The starting design was a 71-residue helical minibinder, modelled with its first and third helices lying against a PepSY domain-containing protein from Nitrososphaerota. All structures and binding effects described here were predicted, and none was measured.

Target sequence: MRVARITEYYDDKMMEDKIDSSKAQELARRFLGQYHSVIDTKAVLENGVWVVTAYLGFSNTQTKIVKIDGNSGRILGYS

Starting binder: MSESSSSNAAFIAEIYQKFKETLDIDEEDFMDVVREVLGGDDGDADISKEEFMKNIDEIIEKLVEVANKKS

The predicted pose of the binder on its target:
């Protein structure tokens, strides 16, 4: 099986892809899920920044917002 | 023979490693934020796991601010 060469070449191309909605929600869940039970997320792209609303708890009564850079996936804000 | 191995420093260092996965922040800045939120500026506050988790959202908010200042 010759998987290793393809993997190295693929990594170079992934640096040009911007973060999509699914990835932004995954990053927000990974960031918050260590300390909160994340029930659901919704993401809106604003000016190159993913605004991810995380719904915490069963009654959807608490929310947190995680802002994620659309190019790098860097956490830009939390509130 | 029970050692005092349940140090808060080891707990906090472990938590720092998790923040390092998602934030670009060094341990010095991480500890500065934690001390600012929990212990004030006297520089030698006892940091309990309980107090850390009670204030986790404020700590996260400040960590993100610090990480984004690139320092």
């Amino acid at each position: 099986m010759r998987v290793a060469r393809i993997t190295e070449y693929y990594d170079d191309k992934m640096m040009e892809d911007k973060i999509d909605s699914s990835k932004a929600q995954e990053l927000a869940r990974r960031f918050l899920g260590q300390y909160h039970s994340v029930i659901d997320t919704k993401a809106v792209l604003e000016n190159g920044v993913w605004v991810v609303t995380a719904y915490l708890g069963f009654s959807n009564t608490q929310t947190k917002i995680v802002k994620i850079d659309g190019n790098s996936g860097r956490i830009l804000g939390y509130s | 023979m029970s050692e005092s191995s349940s140090s808060n420093a080891a707990f906090i260092a472990e938590i720092y490693q998790k923040f390092k996965e998602t934030l670009d922040i060094d341990e010095e800045d991480f500890m500065d934020v934690v001390r600012e939120v929990l212990g004030g500026d006297d520089g030698d506050a006892d940091i309990s796991k309980e107090e850390f988790m009670k204030n986790i959202d404020e700590i996260i908010e400040k960590l993100v601010e610090v990480a984004n200042k690139k320092s």

A target helix presented two aromatic rings. Phe31 was surrounded by binder Phe19, Thr22, Leu23, Ile60 and Val64, and Tyr35 by binder Ile15, Phe19, Met53 and Ile56. The binder's third helix also reached the target's strands and loops, making polar contacts through Asp57 and Asn68. Each new design was built from, and compared with, the best one so far, called the parent sequence.

With D57Q, the binder was predicted to bind the target far worse. Binder Asp57 had hydrogen-bonded to target His36 and Tyr78 and formed a salt bridge with target Lys64. Glutamine is longer and uncharged, so it plausibly suited neither the spacing nor the lysine, although the design could not be placed reliably on the target.

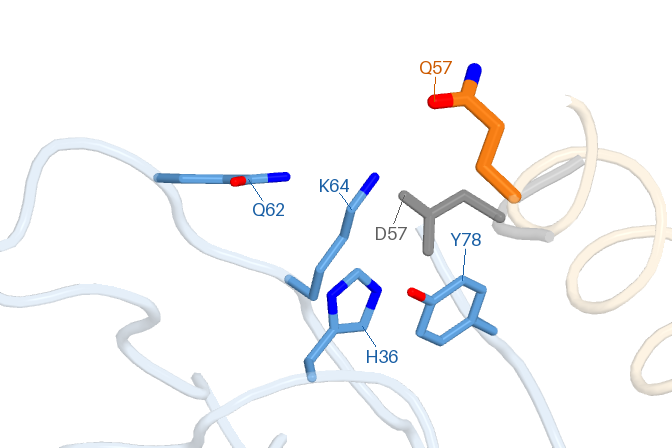
D57Q laid onto the parent's pose, with the old side chain gray, the new one orange, and target His36, Gln62, Lys64 and Tyr78 blue. Dashes in these pictures mark polar contacts in a single prediction; some don't hold up in repeat predictions, and the text doesn't count them.

Carrying T22N and A67E, the modelled complex appeared less stable than the parent's. Binder Asn22 stayed against target Phe31 and added a hydrogen bond to Gln34, but binder position 67 lost its backbone hydrogen bond to target Arg74. Binder Ile15, Phe19 and Leu23 also gave up some packing, so the new bond may have been outweighed by losses around it.

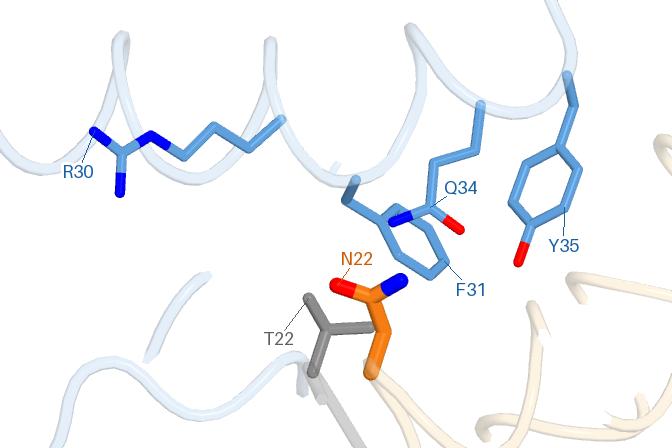
T22N beside target Arg30, Phe31, Gln34 and Tyr35.

D24E left predicted binding about the same. Asp24, in a binder loop, had only grazed target Arg74, and glutamate made no lasting contact. With the charge preserved, there was apparently little to lose, and the parent sequence was kept.

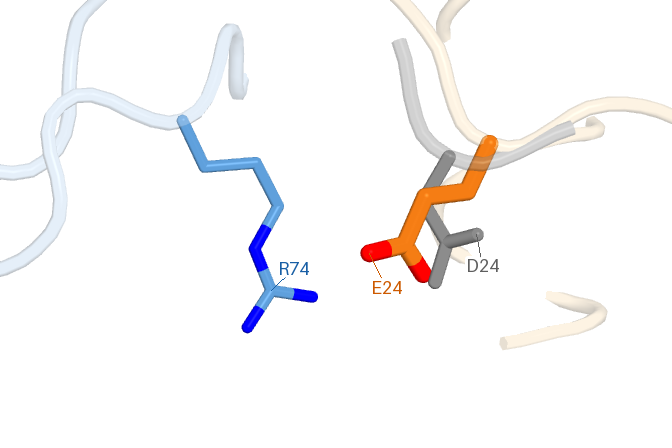
D24E near target Arg74.

Compared with the parent sequence, the binder carrying D24E and D57G showed a large loss of predicted affinity, and no dependable pose emerged. Since D24E alone had been neutral, D57G was the likely cause. Glycine removes the carboxylate that engaged target His36, Lys64 and Tyr78, and it also tends to destabilize helices.

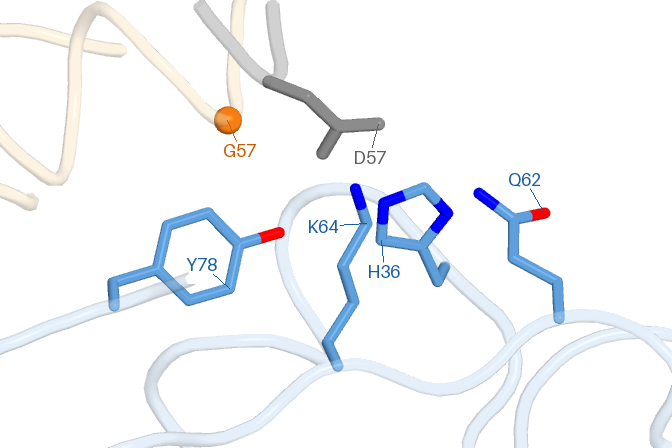
D57G with target His36, Gln62, Lys64 and Tyr78.

The computed effect of I15Q on binding was an improvement. In the binder's first helix, Ile15 had simply rested against target Tyr35. Glutamine kept that contact and added a hydrogen bond, while binder Phe52 joined the packing on the same ring. Tyrosine offers both a nonpolar face and a hydroxyl, which may explain why an amide suited it. This design became the parent sequence.

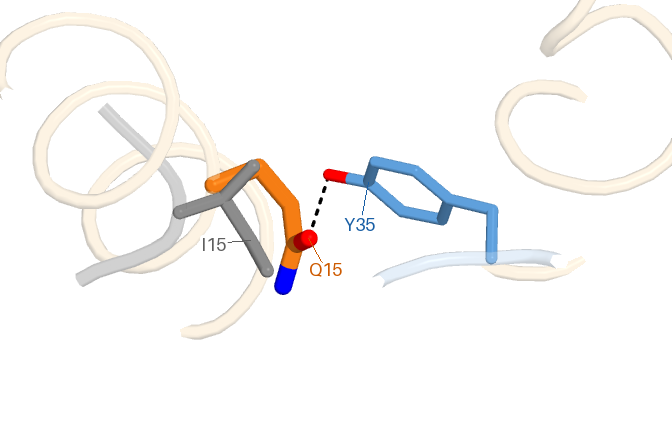
I15Q beside target Tyr35.

Together, I56Y and D57W were predicted to impair binding severely, leaving the binder's position uncertain. Both put bulky rings on the third helix, one where Ile56 had met target Tyr35 and the other in place of the aspartate. Crowding and loss of the salt bridge were both plausible causes.

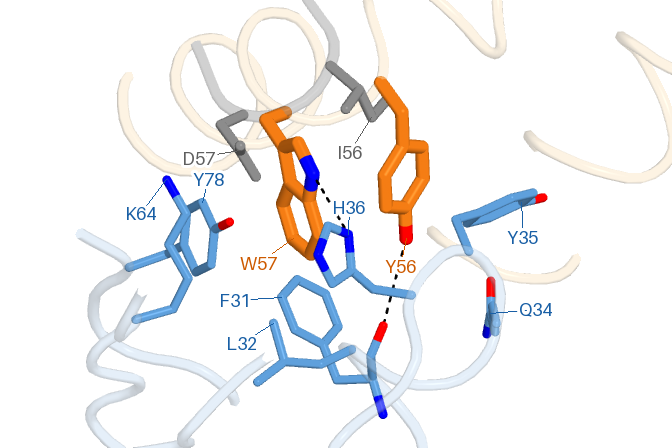
I56Y and D57W among target residues including Tyr35, His36, Lys64 and Tyr78.

With I56N, the binder was expected to bind worse. Asparagine still touched target Tyr35, but binder Asp57 stopped packing against target Lys64, and binder Ala67 and Asn68 lost their hydrogen bonds to target Arg74. A polar group in this nonpolar position may have unsettled the third helix, with effects several turns away.

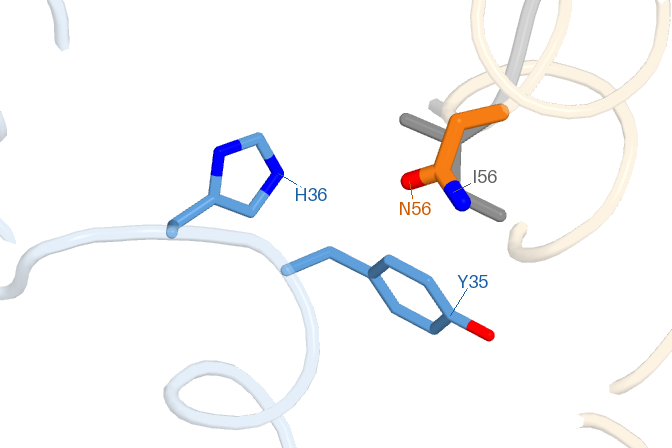
I56N next to target Tyr35 and His36.

Carrying F52Y and S71E, the predicted complex appeared less stable. Binder Tyr52 only brushed target Tyr35, where phenylalanine had packed, and Glu71 at the binder's end lost serine's hydrogen bond to target Arg74. Target Tyr78 also exchanged packing with binder Asp57 for packing with Val64. Either substitution could have been responsible.

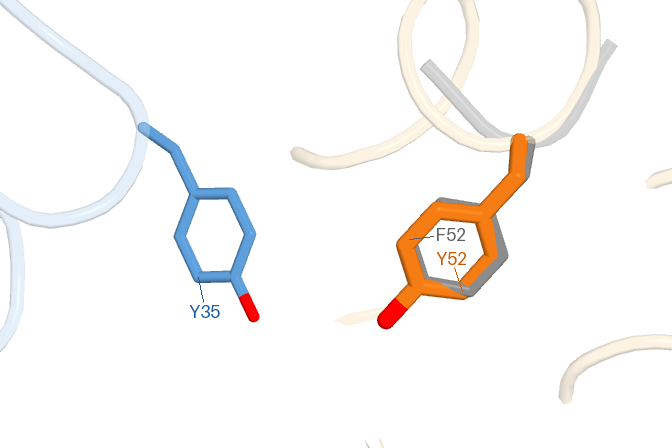
F52Y beside target Tyr35.

In the prediction, I60F with E61D made binding much weaker. On the binder's third helix, Phe60 retained isoleucine's contacts with target Phe31 and Tyr78 and also reached Tyr35, while the shorter binder Asp61 largely withdrew from target Tyr78. The ring may have fitted awkwardly, but the contacts alone did not explain so large a loss.

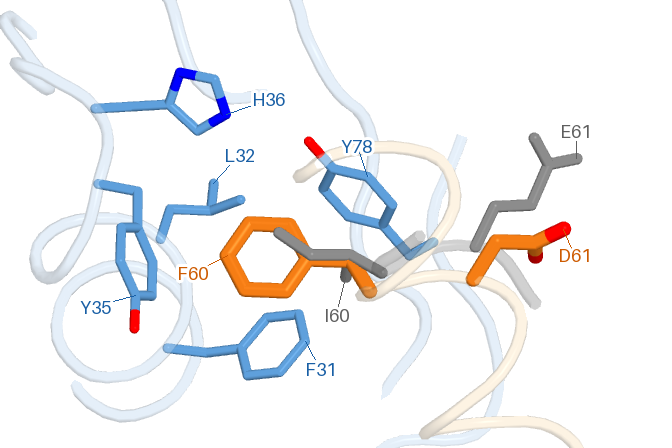
I60F and E61D with target Phe31, Leu32, Tyr35, His36 and Tyr78.

Relative to the parent sequence, the binder carrying Q15V and N68L showed a loss of computed affinity. Val15 still lay against target Tyr35, and Leu68 against target Leu76, but neither side chain could form hydrogen bonds. Gone were Gln15's bond to target Tyr35 and Asn68's bonds to target Arg74 and the backbone of Ile75 and Leu76. Binder Phe52 and Ala67 lost contacts too. Nonpolar packing apparently could not replace these interactions.

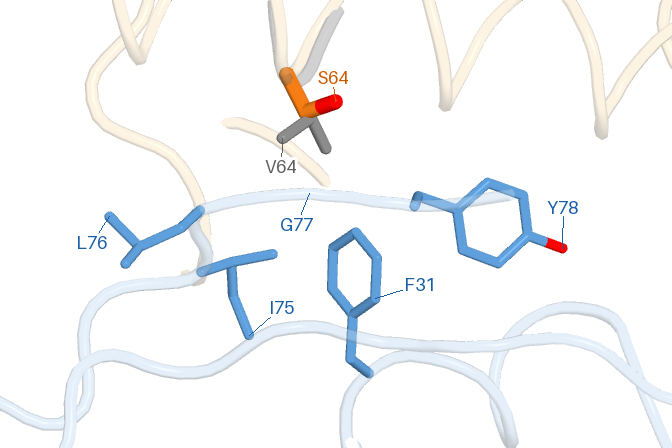
V64S laid onto the parent's pose, near target Phe31, Ile75, Leu76, Gly77 and Tyr78.

The modelled effect of I56M with V64S, a design tried just before that pair, was a large reduction in binding, with no trustworthy pose. Binder Val64 had nestled against target Phe31, Ile75, Leu76 and Gly77, a patch that small, polar serine would cover poorly. Methionine simultaneously changed the shape facing target Tyr35, so this design could not separate the two effects.

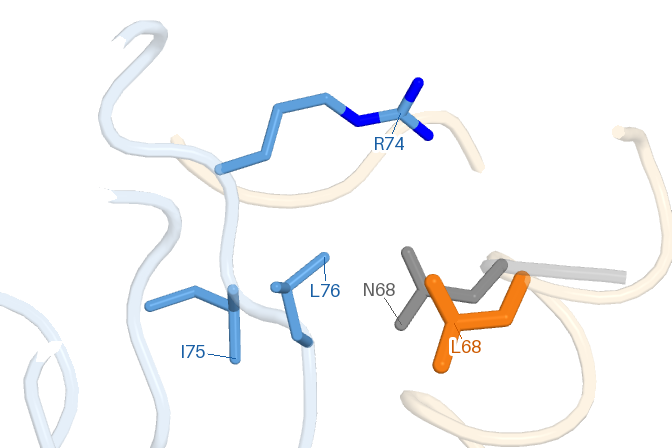
N68L beside target Arg74, Ile75 and Leu76.

I56M with E61L probably impaired binding, according to the prediction. Binder Met56 still met target Tyr35, and Leu61 still met target Tyr78, yet binder Gln15, Phe52 and Met53 all stopped packing against Tyr35. The longer methionine may have disturbed its neighbors. Because I56M allowed a bound pose here, suspicion for the more severe loss seen with V64S fell on the serine.

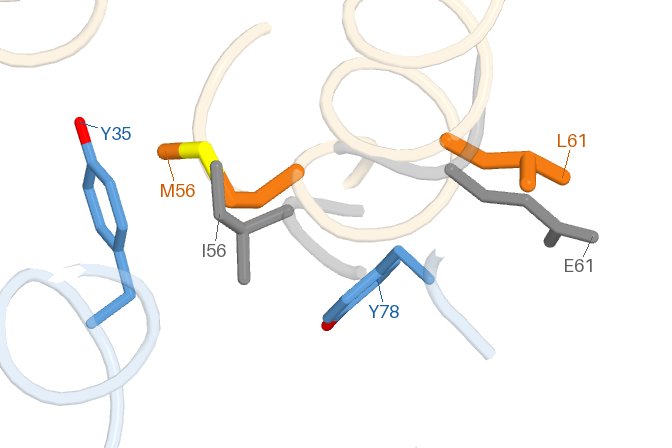
I56M and E61L with target Tyr35 and Tyr78.

With L23Y and I56A, the binder was predicted to bind far worse and had no convincing placement. Binder Leu23 had fitted against target Phe31 and Ile75, where tyrosine would need more room, while alanine removed most of the side chain facing target Tyr35. The pair may have overfilled one site and underfilled the other.

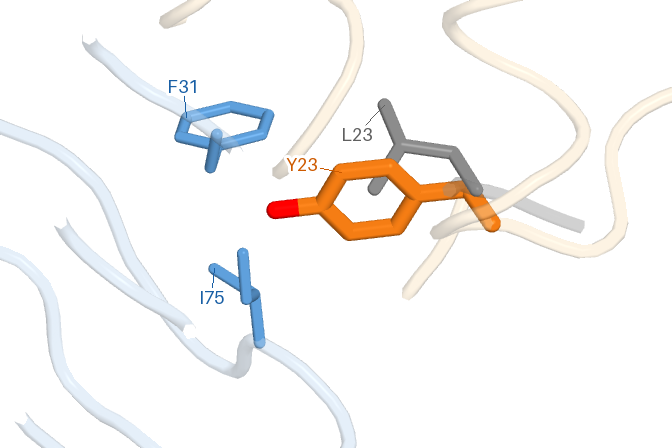
L23Y next to target Phe31 and Ile75.

Carrying F19I and V64Y, the computed complex appeared far less stable, and its arrangement was uncertain. The binder's first helix lost an aromatic partner for target Tyr35, while its third acquired a large ring where valine had sat close to the strand at target Leu76 and Gly77. Lost packing, crowding or both could have accounted for this.

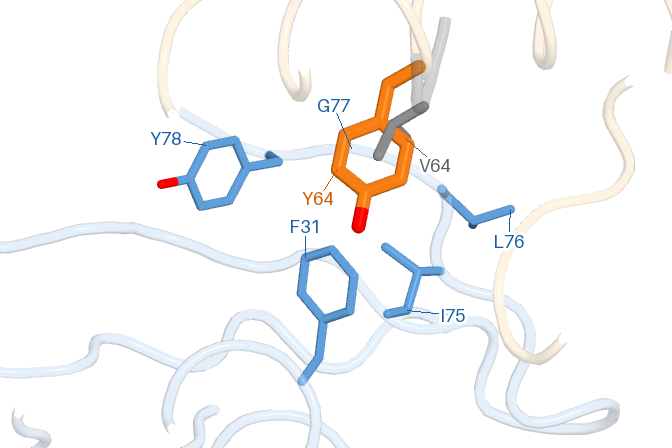
V64Y with target Phe31, Ile75, Leu76, Gly77 and Tyr78.

M1S with D24G made predicted binding stronger. Binder position 1 had no persistent target contact before or after, and Gly24 gave up aspartate's faint touch on target Arg74, so the contacts did not explain the gain. Glycine might have eased the turn out of the first helix, but neither substitution was tested alone. Both joined I15Q in the parent sequence.

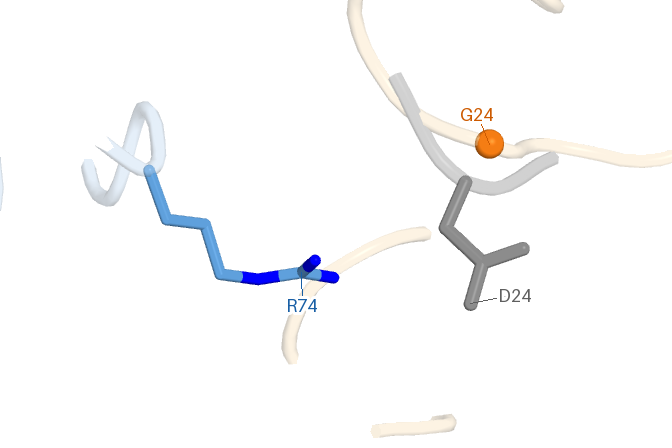
D24G near target Arg74.

Against this parent, the binder carrying K18M and L23R showed a large loss of predicted affinity. Met18 lay against target Gln34 as lysine had. Arg23 traded leucine's packing on target Phe31 and Ile75 for a hydrogen bond to the Ile75 backbone, and binder Asn68 lost its own bond there. Although binder Ile60 gained contact with target Tyr35, bringing a charge to a hydrophobic patch was plausibly costly.

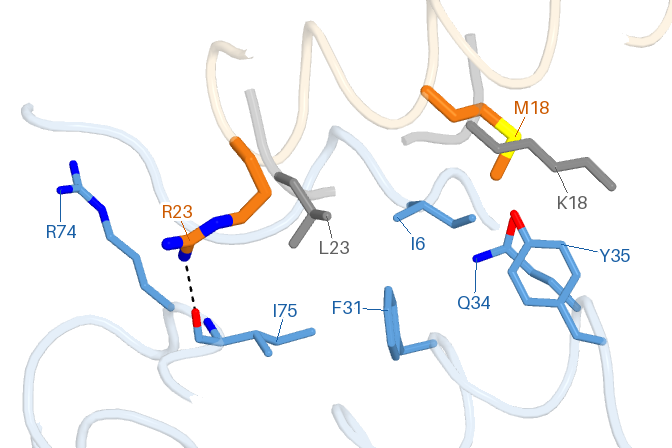
K18M and L23R among target residues including Phe31, Gln34, Arg74 and Ile75.

The predicted effect of K18I with T22A was an improvement in binding. Binder Ile18 kept the contact with target Gln34 and also reached Phe31. Binder Ala22 remained against target Phe31, added packing on Ile75, and formed a backbone-to-backbone hydrogen bond with it. The smaller side chain may have let the first helix approach more closely, though credit belonged to the pair. Binder Ile60 gained target Tyr35, while binder Leu23, Phe52 and Val64 shed some packing. Both substitutions were carried forward.

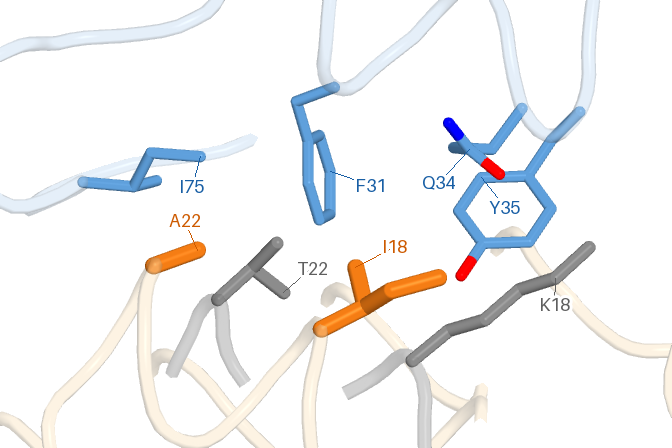
K18I and T22A with target Phe31, Gln34, Tyr35 and Ile75.

E50Y with E65A made no appreciable difference to modelled binding. These third-helix positions had no sustained target contact before or after, which presumably explained why removing their charges mattered little. The parent sequence was retained.

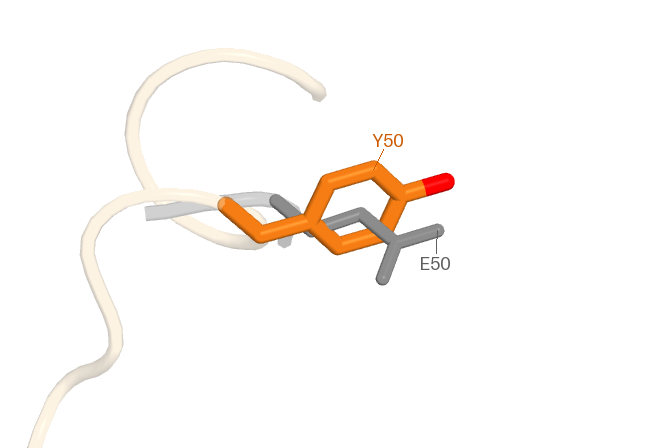
E50Y, with no target residue close enough to be drawn.

The best design overall carried M1S, I15Q, K18I, T22A and D24G. It was predicted to bind far better than the starting design, and its interface was modelled with confidence.

Final binder: SSESSSSNAAFIAEQYQIFKEALGIDEEDFMDVVREVLGGDDGDADISKEEFMKNIDEIIEKLVEVANKKS

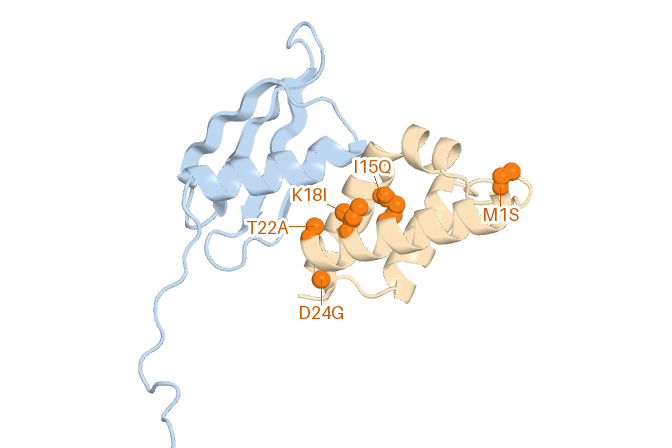
The final complex, with the target pale blue, the binder pale orange, and side chains that differ from the start as orange spheres.

The predictions favored a closely fitted, largely nonpolar surface around target Phe31, Tyr35 and Ile75, supplied by binder Ile18, Phe19, Ala22, Leu23, Met53, Ile56 and Ile60, with compact Val64 against target Gly77. They also favored precisely placed polar groups: binder Asp57 for target His36, Lys64 and Tyr78, binder Gln15 for target Tyr35, and binder Asn68 for the backbone of target Leu76. A hydrophobic residue at 18 paired with a small one at 22 helped, as did Ser1 with Gly24 for less clear reasons.

The clearest things to avoid were replacing Asp57 and putting polar asparagine at 56. Paired substitutions further argued against bulky rings at 23, 56, 60 and 64, a charge at 23, serine at 64, and exchanging the amides at 15 and 68 for nonpolar side chains.